Researcher: Which surface of gluconokinase, from Pseudomonadota, does this nanobody cover?

The target is: MIVVVMGVSGCGKSTVGRMIAERLGCAFRDGDEFHSEANRAKMHAGIPLNDDDRKPWLETIRAYMDETTAGGRSLVVACSALKQRYRDVLSGPSGHVAFVYLKGDFELLQGRLAARTDHFFNPALLRSQFDALEEPADAIVVDIALPPETLVQQAVERLQARIAQRPAA

The starting binder is: QVQLVESGGGLVQAGGSLRLSCVVSGSNFEESVYGWYRQAPGKQRELVAAIAVAGTTDYVDSVKGRFTISKDNAKKTVYLQMNSLKPEDTADYFCNLGSVYDIGTYVWGQGTQVTVSS

Folding the sequences together gives this model.
């Protein structure tokens, strides 16, 4: 099973993703680990990535997911995956990717991000992610206002239910 | 290198108007997030106005209805239109570029001084 934990900044993708992977007994990877050195240099310099930068990055993640599936293993990946076209690249032709969407409102997430940064936090950073977000139609949606252990349990139960409904190969 | 160069500050009487400009170079202007900040003597730097990639704006309450942030993609310029200026608006004004991917990374301009006389 391949699981992508998605959402805007501050929603807890890595924390929740690691907890889900632990419960499923599988590996966890942060999607940012797959960025090229060129992309990392842009990010460190404050230069935003465009879709030409993102496409090879998403394709690298998908290749890793395909290798994992071919080895008969499971994986949880944290990736913002805000637009449907990004999720389509991650799913590929296999279609065996489950998305877990960590949903929270702007005010909750702004508060979390401001607490992690200085008084000069720019809310337009988060606003830009909400503006880009195309909410998934076919995802496991969990509310990040819930305690982390509760939302992880809900995600794991729904993921396991999807495995039980899968046709036998 | 990303550079931000502010201009348009100066001395103005209360009730007057100024337009600040911030010319941005060395970045993908349309994919960046911008803010105007200010710092009065003896005070902490505070956000005044922000503009998201798609153009959504945010303002601190004390300037709502008086200040307007905007951008011109062709000129790679961010503006702050300041109307109905008050003496408490007196400060150094700074343009800022923030990274969506590395929230701790900001690029700052040198600032432009605005003085509002009563």
């Amino acid at each position: 099973m391949i699981v992508v934990v998605m959402g805007v900044s501050g929603c807890g993708k890595s924390t929740v993703g690691r907890m889900i992977a632990e419960r499923l007994g599988c590996a966890f990877r942060d999607g940012d680990e797959f960025h090229s050195e060129a992309n990392r240099a842009k990010m460190h310099a404050g230069i935003p990535l465009n879709d030409d930068d993102r496409k090879p990055w998403l394709e690298t993640i998908r290749a890793y997911m395909d290798e994992t599936t071919a080895g008969g293993r499971s994986l949880v990946v944290a990736c913002s995956a805000l637009k449907q076209r990004y999720r389509d690249v991650l799913s590929g032709p296999s279609g065996h990717v489950a998305f877990v969407y960590l949903k929270g409102d702007f005010e909750l997430l702004q508060g979390r991000l401001a607490a992690r940064t200085d008084h000069f936090f720019n809310p337009a950073l988060l606003r830009s992610q909400f503006d880009a977000l195309e909410e998934p139609a076919d995802a496991i949606v969990v509310d990040i206002a819930l305690p982390p252990e509760t939302l992880v349990q809900q995600a794991v139960e729904r993921l396991q239910a999807r495995i039980a409904q899968r046709p036998a190969a | 290198q990303v550079q931000l160069v502010e201009s348009g500050g100066g001395l103005v009487q209360a009730g007057g108007s100024l337009r600040l400009s911030c010319v941005v170079s060395g970045s993908n202007f349309e994919e960046s997030v911008y803010g105007w900040y200010r710092q009065a003597p003896g005070k902490q730097r505070e956000l005044v106005a922000a503009i998201a990639v798609a153009g959504t704006t945010d303002y601190v309450d004390s300037v709502k209805g008086r200040f307007t942030i905007s951008k011109d993609n062709a000129k790679k310029t961010v503006y702050l239109q300041m109307n109905s200026l008050k003496p408490e608006d007196t400060a150094d004004y700074f343009c800022n570029l923030g990274s969506v991917y590395d929230i701790g990374t900001y690029v700052w301009g040198q600032g432009t001084q605005v003085t509002v006389s009563s």

Modeller: Mainly two stretches of loop and helix, target Met43 to Leu49 and Phe120 to Asp131. Numbering is sequential along each chain, with no antibody scheme. All structures and binding effects here are computed, not measured. Each variant is made from, and compared with, the incumbent, the best design so far.

Researcher: In the binder's CDR2, Thr56 touches target Arg127 and hydrogen-bonds to Asp131. What does Thr56 to Val do?

Modeller: It comes out behind in the prediction, with no reliable placement on the target. Valine is similar in size, so the missing hydroxyl probably matters.

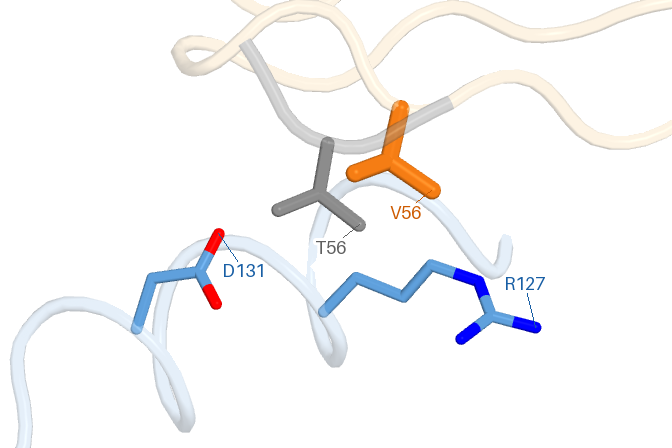
Thr56 to Val beside target Arg127 and Asp131, with the old side chain gray, the new orange and target residues blue. Dashes in these pictures mark polar contacts in a single prediction; the text follows the consensus of the predictions, so the two can differ.

Researcher: In CDR3, Tyr101 touches target Met43 and Leu49, and Tyr106 touches target Phe120 and Leu125. What about Tyr101 to Leu with Tyr106 to Leu?

Modeller: This variant falls behind. Leu101 finds no steady partner, Leu106 keeps only Phe120, and binder Ile103 loses target Phe121. Reduced packing may explain it, though neither edit is isolated.

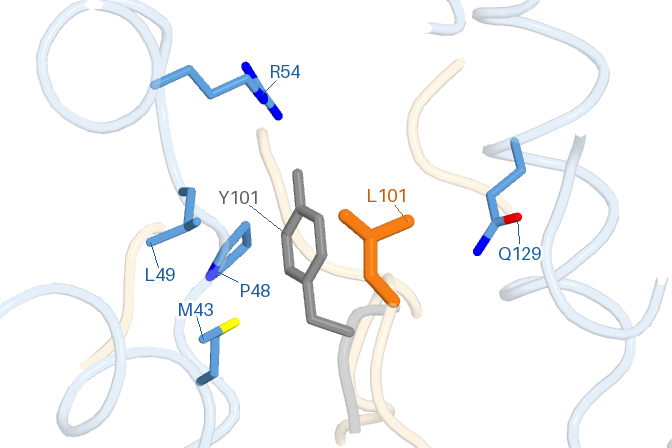
Tyr101 to Leu near target Met43 and Leu49.

Researcher: And Val33 to Phe, where CDR1 rests against target Ala124 and Leu125?

Modeller: The prediction is about level, so valine stays. The ring adds target Asn122, but CDR3 loses contacts with target Phe121 and Leu125, perhaps offsetting the gains.

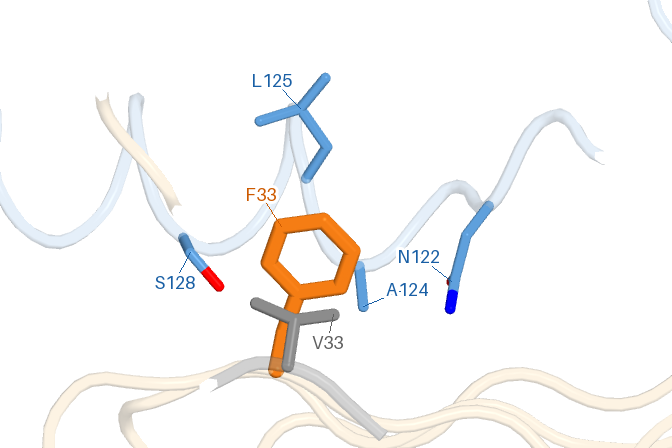
Val33 to Phe beside target Asn122, Ala124 and Leu125.

Researcher: Glu31 in CDR1 lies against target Pro48. How does Glu31 to Thr fare?

Modeller: It comes out far behind, without a dependable pose. Lost reach or charge could matter, but that one contact hardly explains the drop.

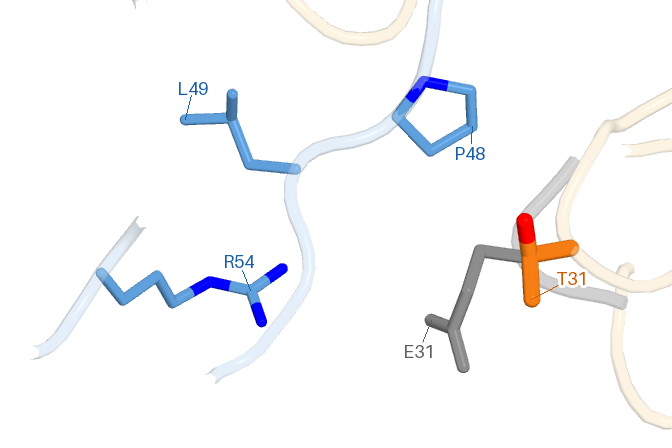
Glu31 to Thr near target Pro48 and Arg54.

Researcher: Thr105 in CDR3 grazes target His44 and Gly46. What about Thr105 to Val?

Modeller: The prediction puts it ahead, making it the incumbent. Valine brushes the same residues plus target Met43. A methyl may suit that methionine better than a hydroxyl, though the contacts remain faint.

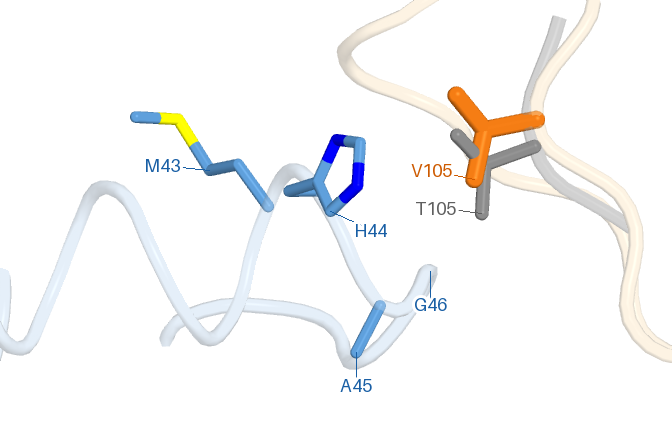
Thr105 to Val beside target Met43, His44 and Gly46.

Researcher: Also in CDR3, Gly98 skims target Leu125 and Asp102 has no stable partner. What of Gly98 to Gln with Asp102 to Glu?

Modeller: Together they come out ahead and carry forward. Gln98 lightly meets target Phe120, Asn122 and Leu125. Glu102 touches target Met43 and Leu49, hydrogen-bonds to the latter's backbone and forms a salt bridge with target Arg54. Its extra reach plausibly helps, but either edit could be responsible.

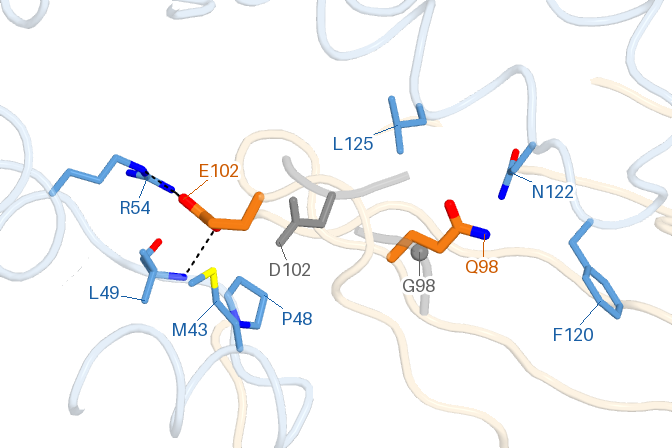
Gly98 to Gln and Asp102 to Glu near target Leu49, Arg54 and Asn122, with the old binder laid onto the new pose.

Researcher: Binder Tyr101 now sits against target Arg54, Leu82 and Ala132. What does Tyr101 to Phe do?

Modeller: It draws level and is not kept. All three contacts persist, suggesting the hydroxyl is dispensable.

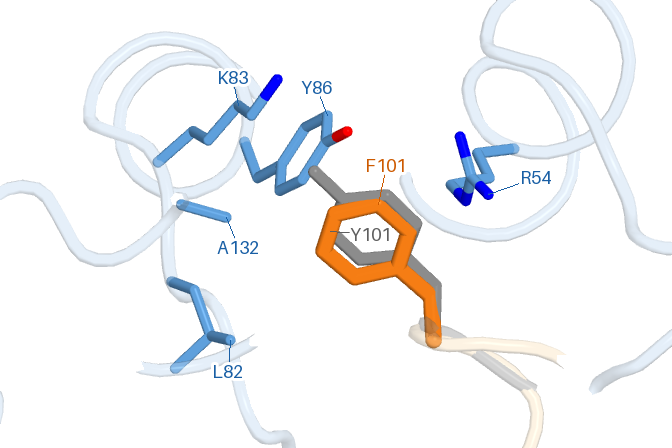
Tyr101 to Phe among target Arg54, Leu82 and Ala132.

Researcher: From those same contacts, suppose Tyr101 to Phe comes with Gln98 to Gly and Glu102 to Asp?

Modeller: That lands far behind. Asp102 keeps only target Met43, Gly98 just grazes target Leu125, and Phe101 loses target Ala132. Since phenylalanine alone is neutral, undoing the pair is the likely cause.

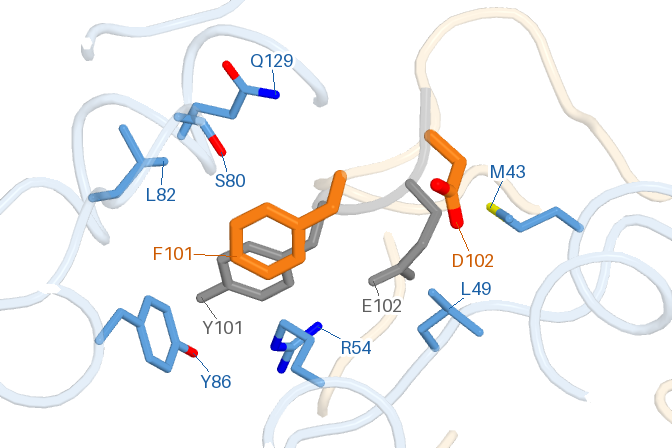
Tyr101 to Phe and Glu102 to Asp near target Met43, Arg54 and Leu82.

Researcher: Ser32 in CDR1 scarcely reaches target Pro48. And Ser32 to Tyr?

Modeller: It comes out behind in the prediction. The ring does settle against Pro48, so the contacts leave this unexplained.

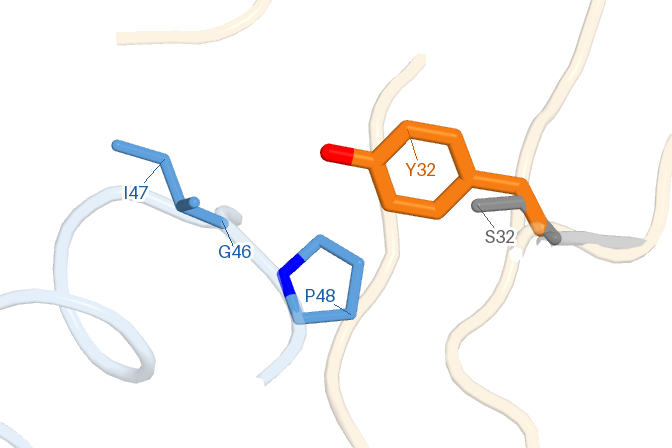
Ser32 to Tyr beside target Pro48.

Researcher: Val53 in CDR2 touches target Ser128 and bonds to it through its own backbone. What about Val53 to Ile with Tyr101 to Leu, replacing the ring against target Leu82?

Modeller: They tie with the incumbent, which stays. Ile53 preserves both interactions, while Leu101 meets target Arg54 and Tyr86. Both sites seem to tolerate another hydrophobic side chain here.

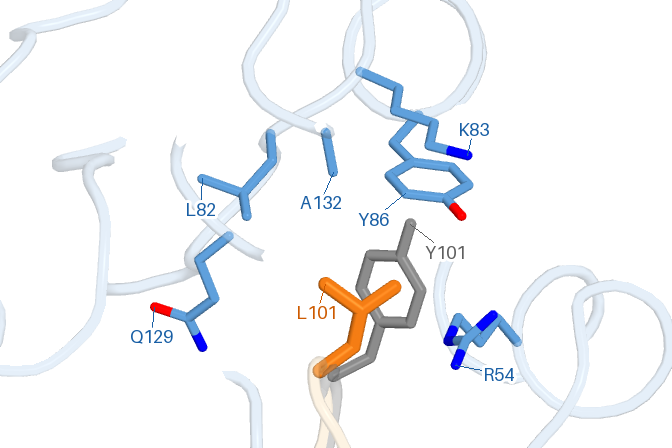
Tyr101 to Leu near target Arg54, Leu82 and Tyr86.

Researcher: How about Ser27 to Tyr, where CDR1 brushes target Pro48?

Modeller: The variant trails. Tyr27 packs against Pro48 and bonds to the backbone of target Leu49, but binder Val2, Tyr101 and Val107 each lose a contact. Those losses may outweigh the gains here and elsewhere.

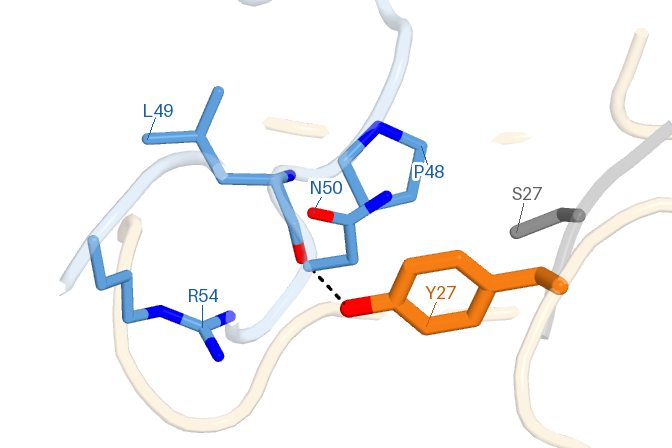
Ser27 to Tyr beside target Pro48 and Leu49.

Researcher: Ile51 in CDR2 hardly meets target Ala124. What happens with Ile51 to Gly?

Modeller: The prediction puts it far behind. Glycine is equally peripheral, but binder Asp58 stops packing against target Pro123 and Arg127. Isoleucine probably supports the loop from within.

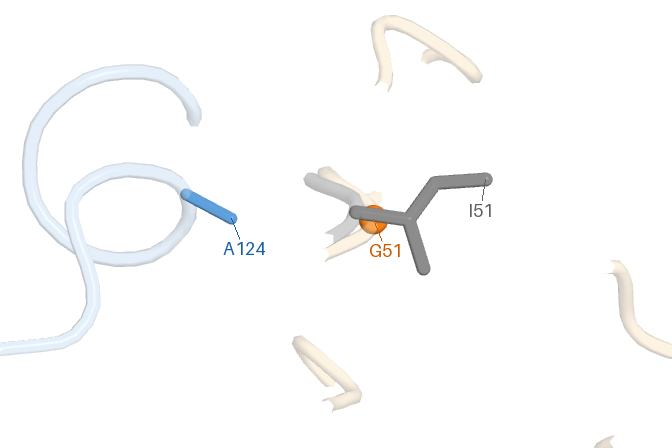
Ile51 to Gly near target Ala124.

Researcher: CDR2's Ala54 grazes target Asp131, CDR3's Ser99 touches target Pro48, and Tyr101 retains its three partners. What about Ala54 to Lys, Ser99 to Ile and Tyr101 to Phe?

Modeller: This variant comes out ahead and becomes the incumbent. Lys54 lies against the oppositely charged Asp131, Ile99 spans target Met43, Gly46, Ile47 and Pro48, and Phe101 meets target Leu82 and Gln129. Binder Glu102 loses target Leu49. Broader packing may compensate, but no single edit can take the credit.

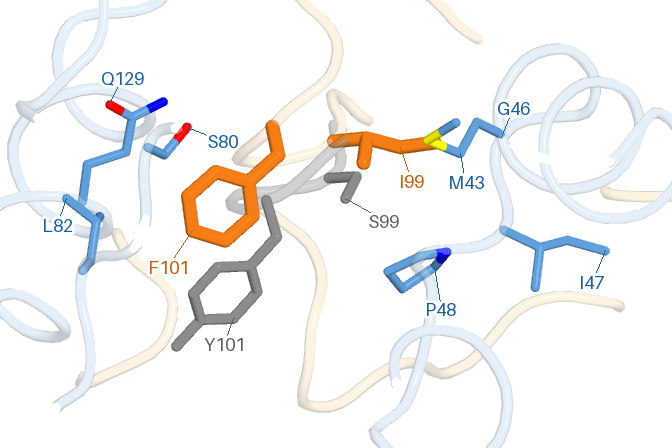
Ser99 to Ile and Tyr101 to Phe near target Met43, Pro48 and Leu82.

Researcher: Binder Ser32 still skims target Pro48. How does Ser32 to Tyr fare on this incumbent?

Modeller: About level, so serine stays. Tyrosine touches target Gly46 and Pro48 and bonds to the Gly46 backbone, while binder Ser27 loses its bond there, possibly an even trade.

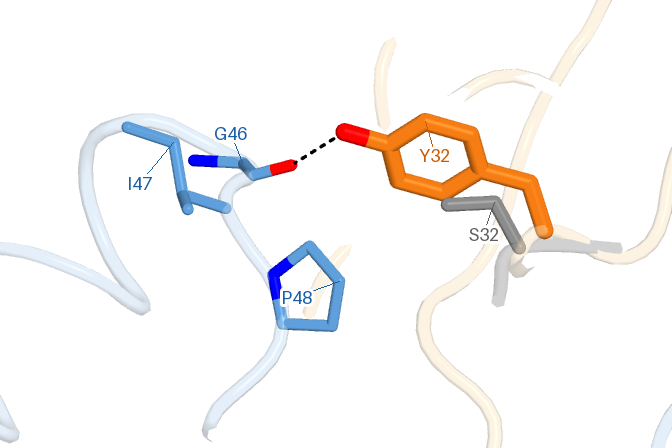
Ser32 to Tyr beside target Gly46 and Pro48.

Researcher: Ser27 holds that bond, Val33 touches target Asn122, Ala124 and Leu125, and Phe101 touches target Leu82 and Gln129. What of Ser27 to Gly, Val33 to Arg and Phe101 to Ile?

Modeller: They fall far behind, and no trustworthy pose emerges. A bulky charge against that largely nonpolar patch is one suspect, but the edits cannot be separated.

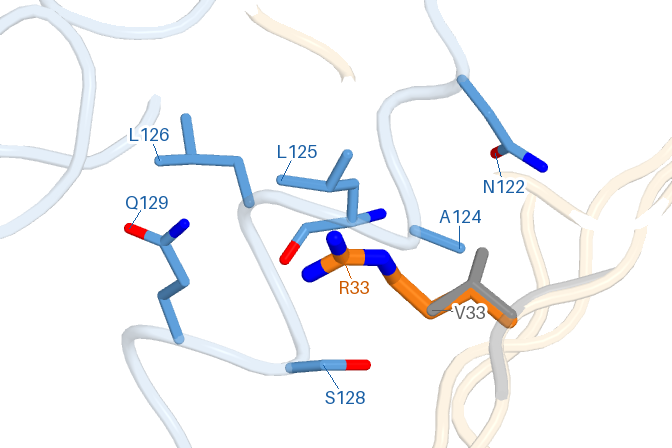
Val33 to Arg near target Ala124 and Leu125, with the variant laid onto the earlier design's pose.

Researcher: And Ile99 to Tyr, where the binder covers target Met43 and Gly46 through Pro48?

Modeller: It comes out behind. Tyrosine bonds to the backbone of target Gly46 but loses Met43, and binder Ser27, Glu31 and Leu97 lose contacts nearby. Isoleucine's shape seems to fit better.

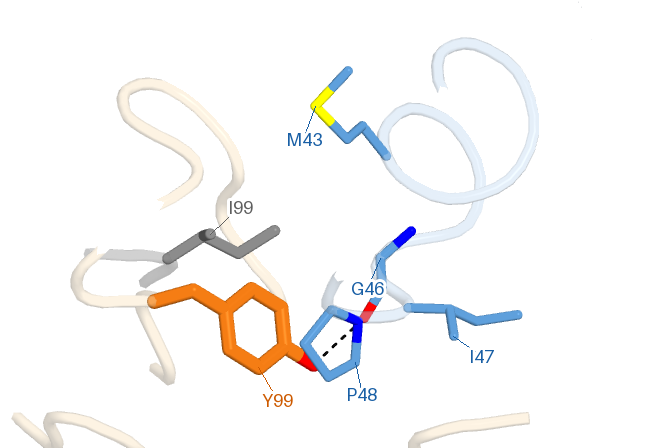
Ile99 to Tyr beside target Met43, Gly46 and Pro48.

Researcher: Asn28 in CDR1 rests on target Pro48. What does Asn28 to Asp do?

Modeller: It moves ahead in the prediction and is kept. Aspartate touches the same proline, so the contacts offer no explanation, although the added charge may contribute.

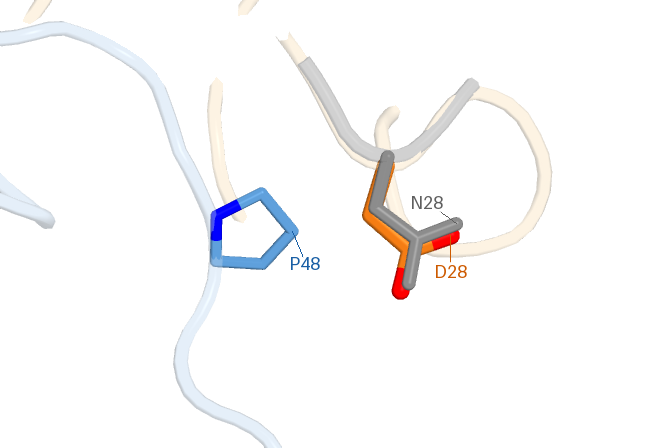
Asn28 to Asp beside target Pro48.

Researcher: Which design is best overall?

Modeller: This incumbent, which comes out far ahead of the start, with a confidently predicted interface. It carries Asn28 to Asp, Ala54 to Lys, Gly98 to Gln, Ser99 to Ile, Tyr101 to Phe, Asp102 to Glu and Thr105 to Val.

Its sequence is: QVQLVESGGGLVQAGGSLRLSCVVSGSDFEESVYGWYRQAPGKQRELVAAIAVKGTTDYVDSVKGRFTISKDNAKKTVYLQMNSLKPEDTADYFCNLQIVFEIGVYVWGQGTQVTVSS

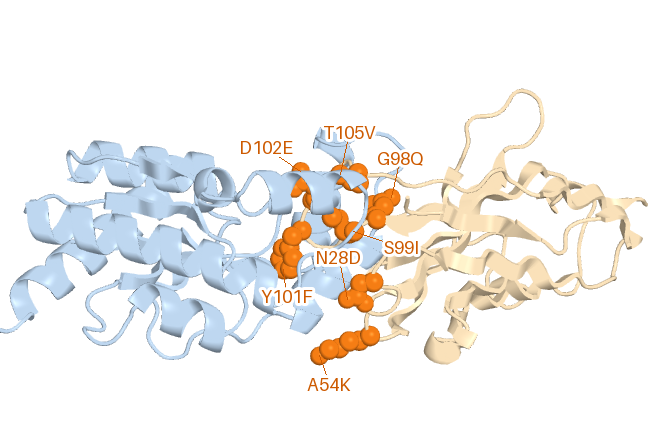
The final complex, with the target pale blue, the binder pale orange and side chains that differ from the start as orange spheres.

Researcher: What does this target want from a binder?

Modeller: The predictions favor nonpolar side chains facing target Met43 to Pro48, as in binder Ile99 and Val105, with small polar Ser27 and acidic Asp28 and Glu31 alongside. They also favor the longer Gln98 and Glu102 as a pair. In the final model, Gln98 bonds to the backbones of target Phe120 and Asn122, while Glu102 touches target Met43 without its earlier salt bridge.

Aromatic binder residues Tyr37, Tyr106 and Trp108 surround target Phe120. Along the following target helix, hydrophobic binder Val33 covers Ala124 and Leu125, polar Thr56 and acidic Asp58 meet Arg127, and Lys54 meets Asp131. Binder positions 33, 53 and 101 allow some hydrophobic variation.

The predictions argue against removing the side chain of binder Ile51, swapping Thr56 for valine or Glu31 for threonine, and placing tyrosine at 27 or 99. Tyrosine at 32 brings no gain either, so a new contact is best judged alongside what its neighbours lose.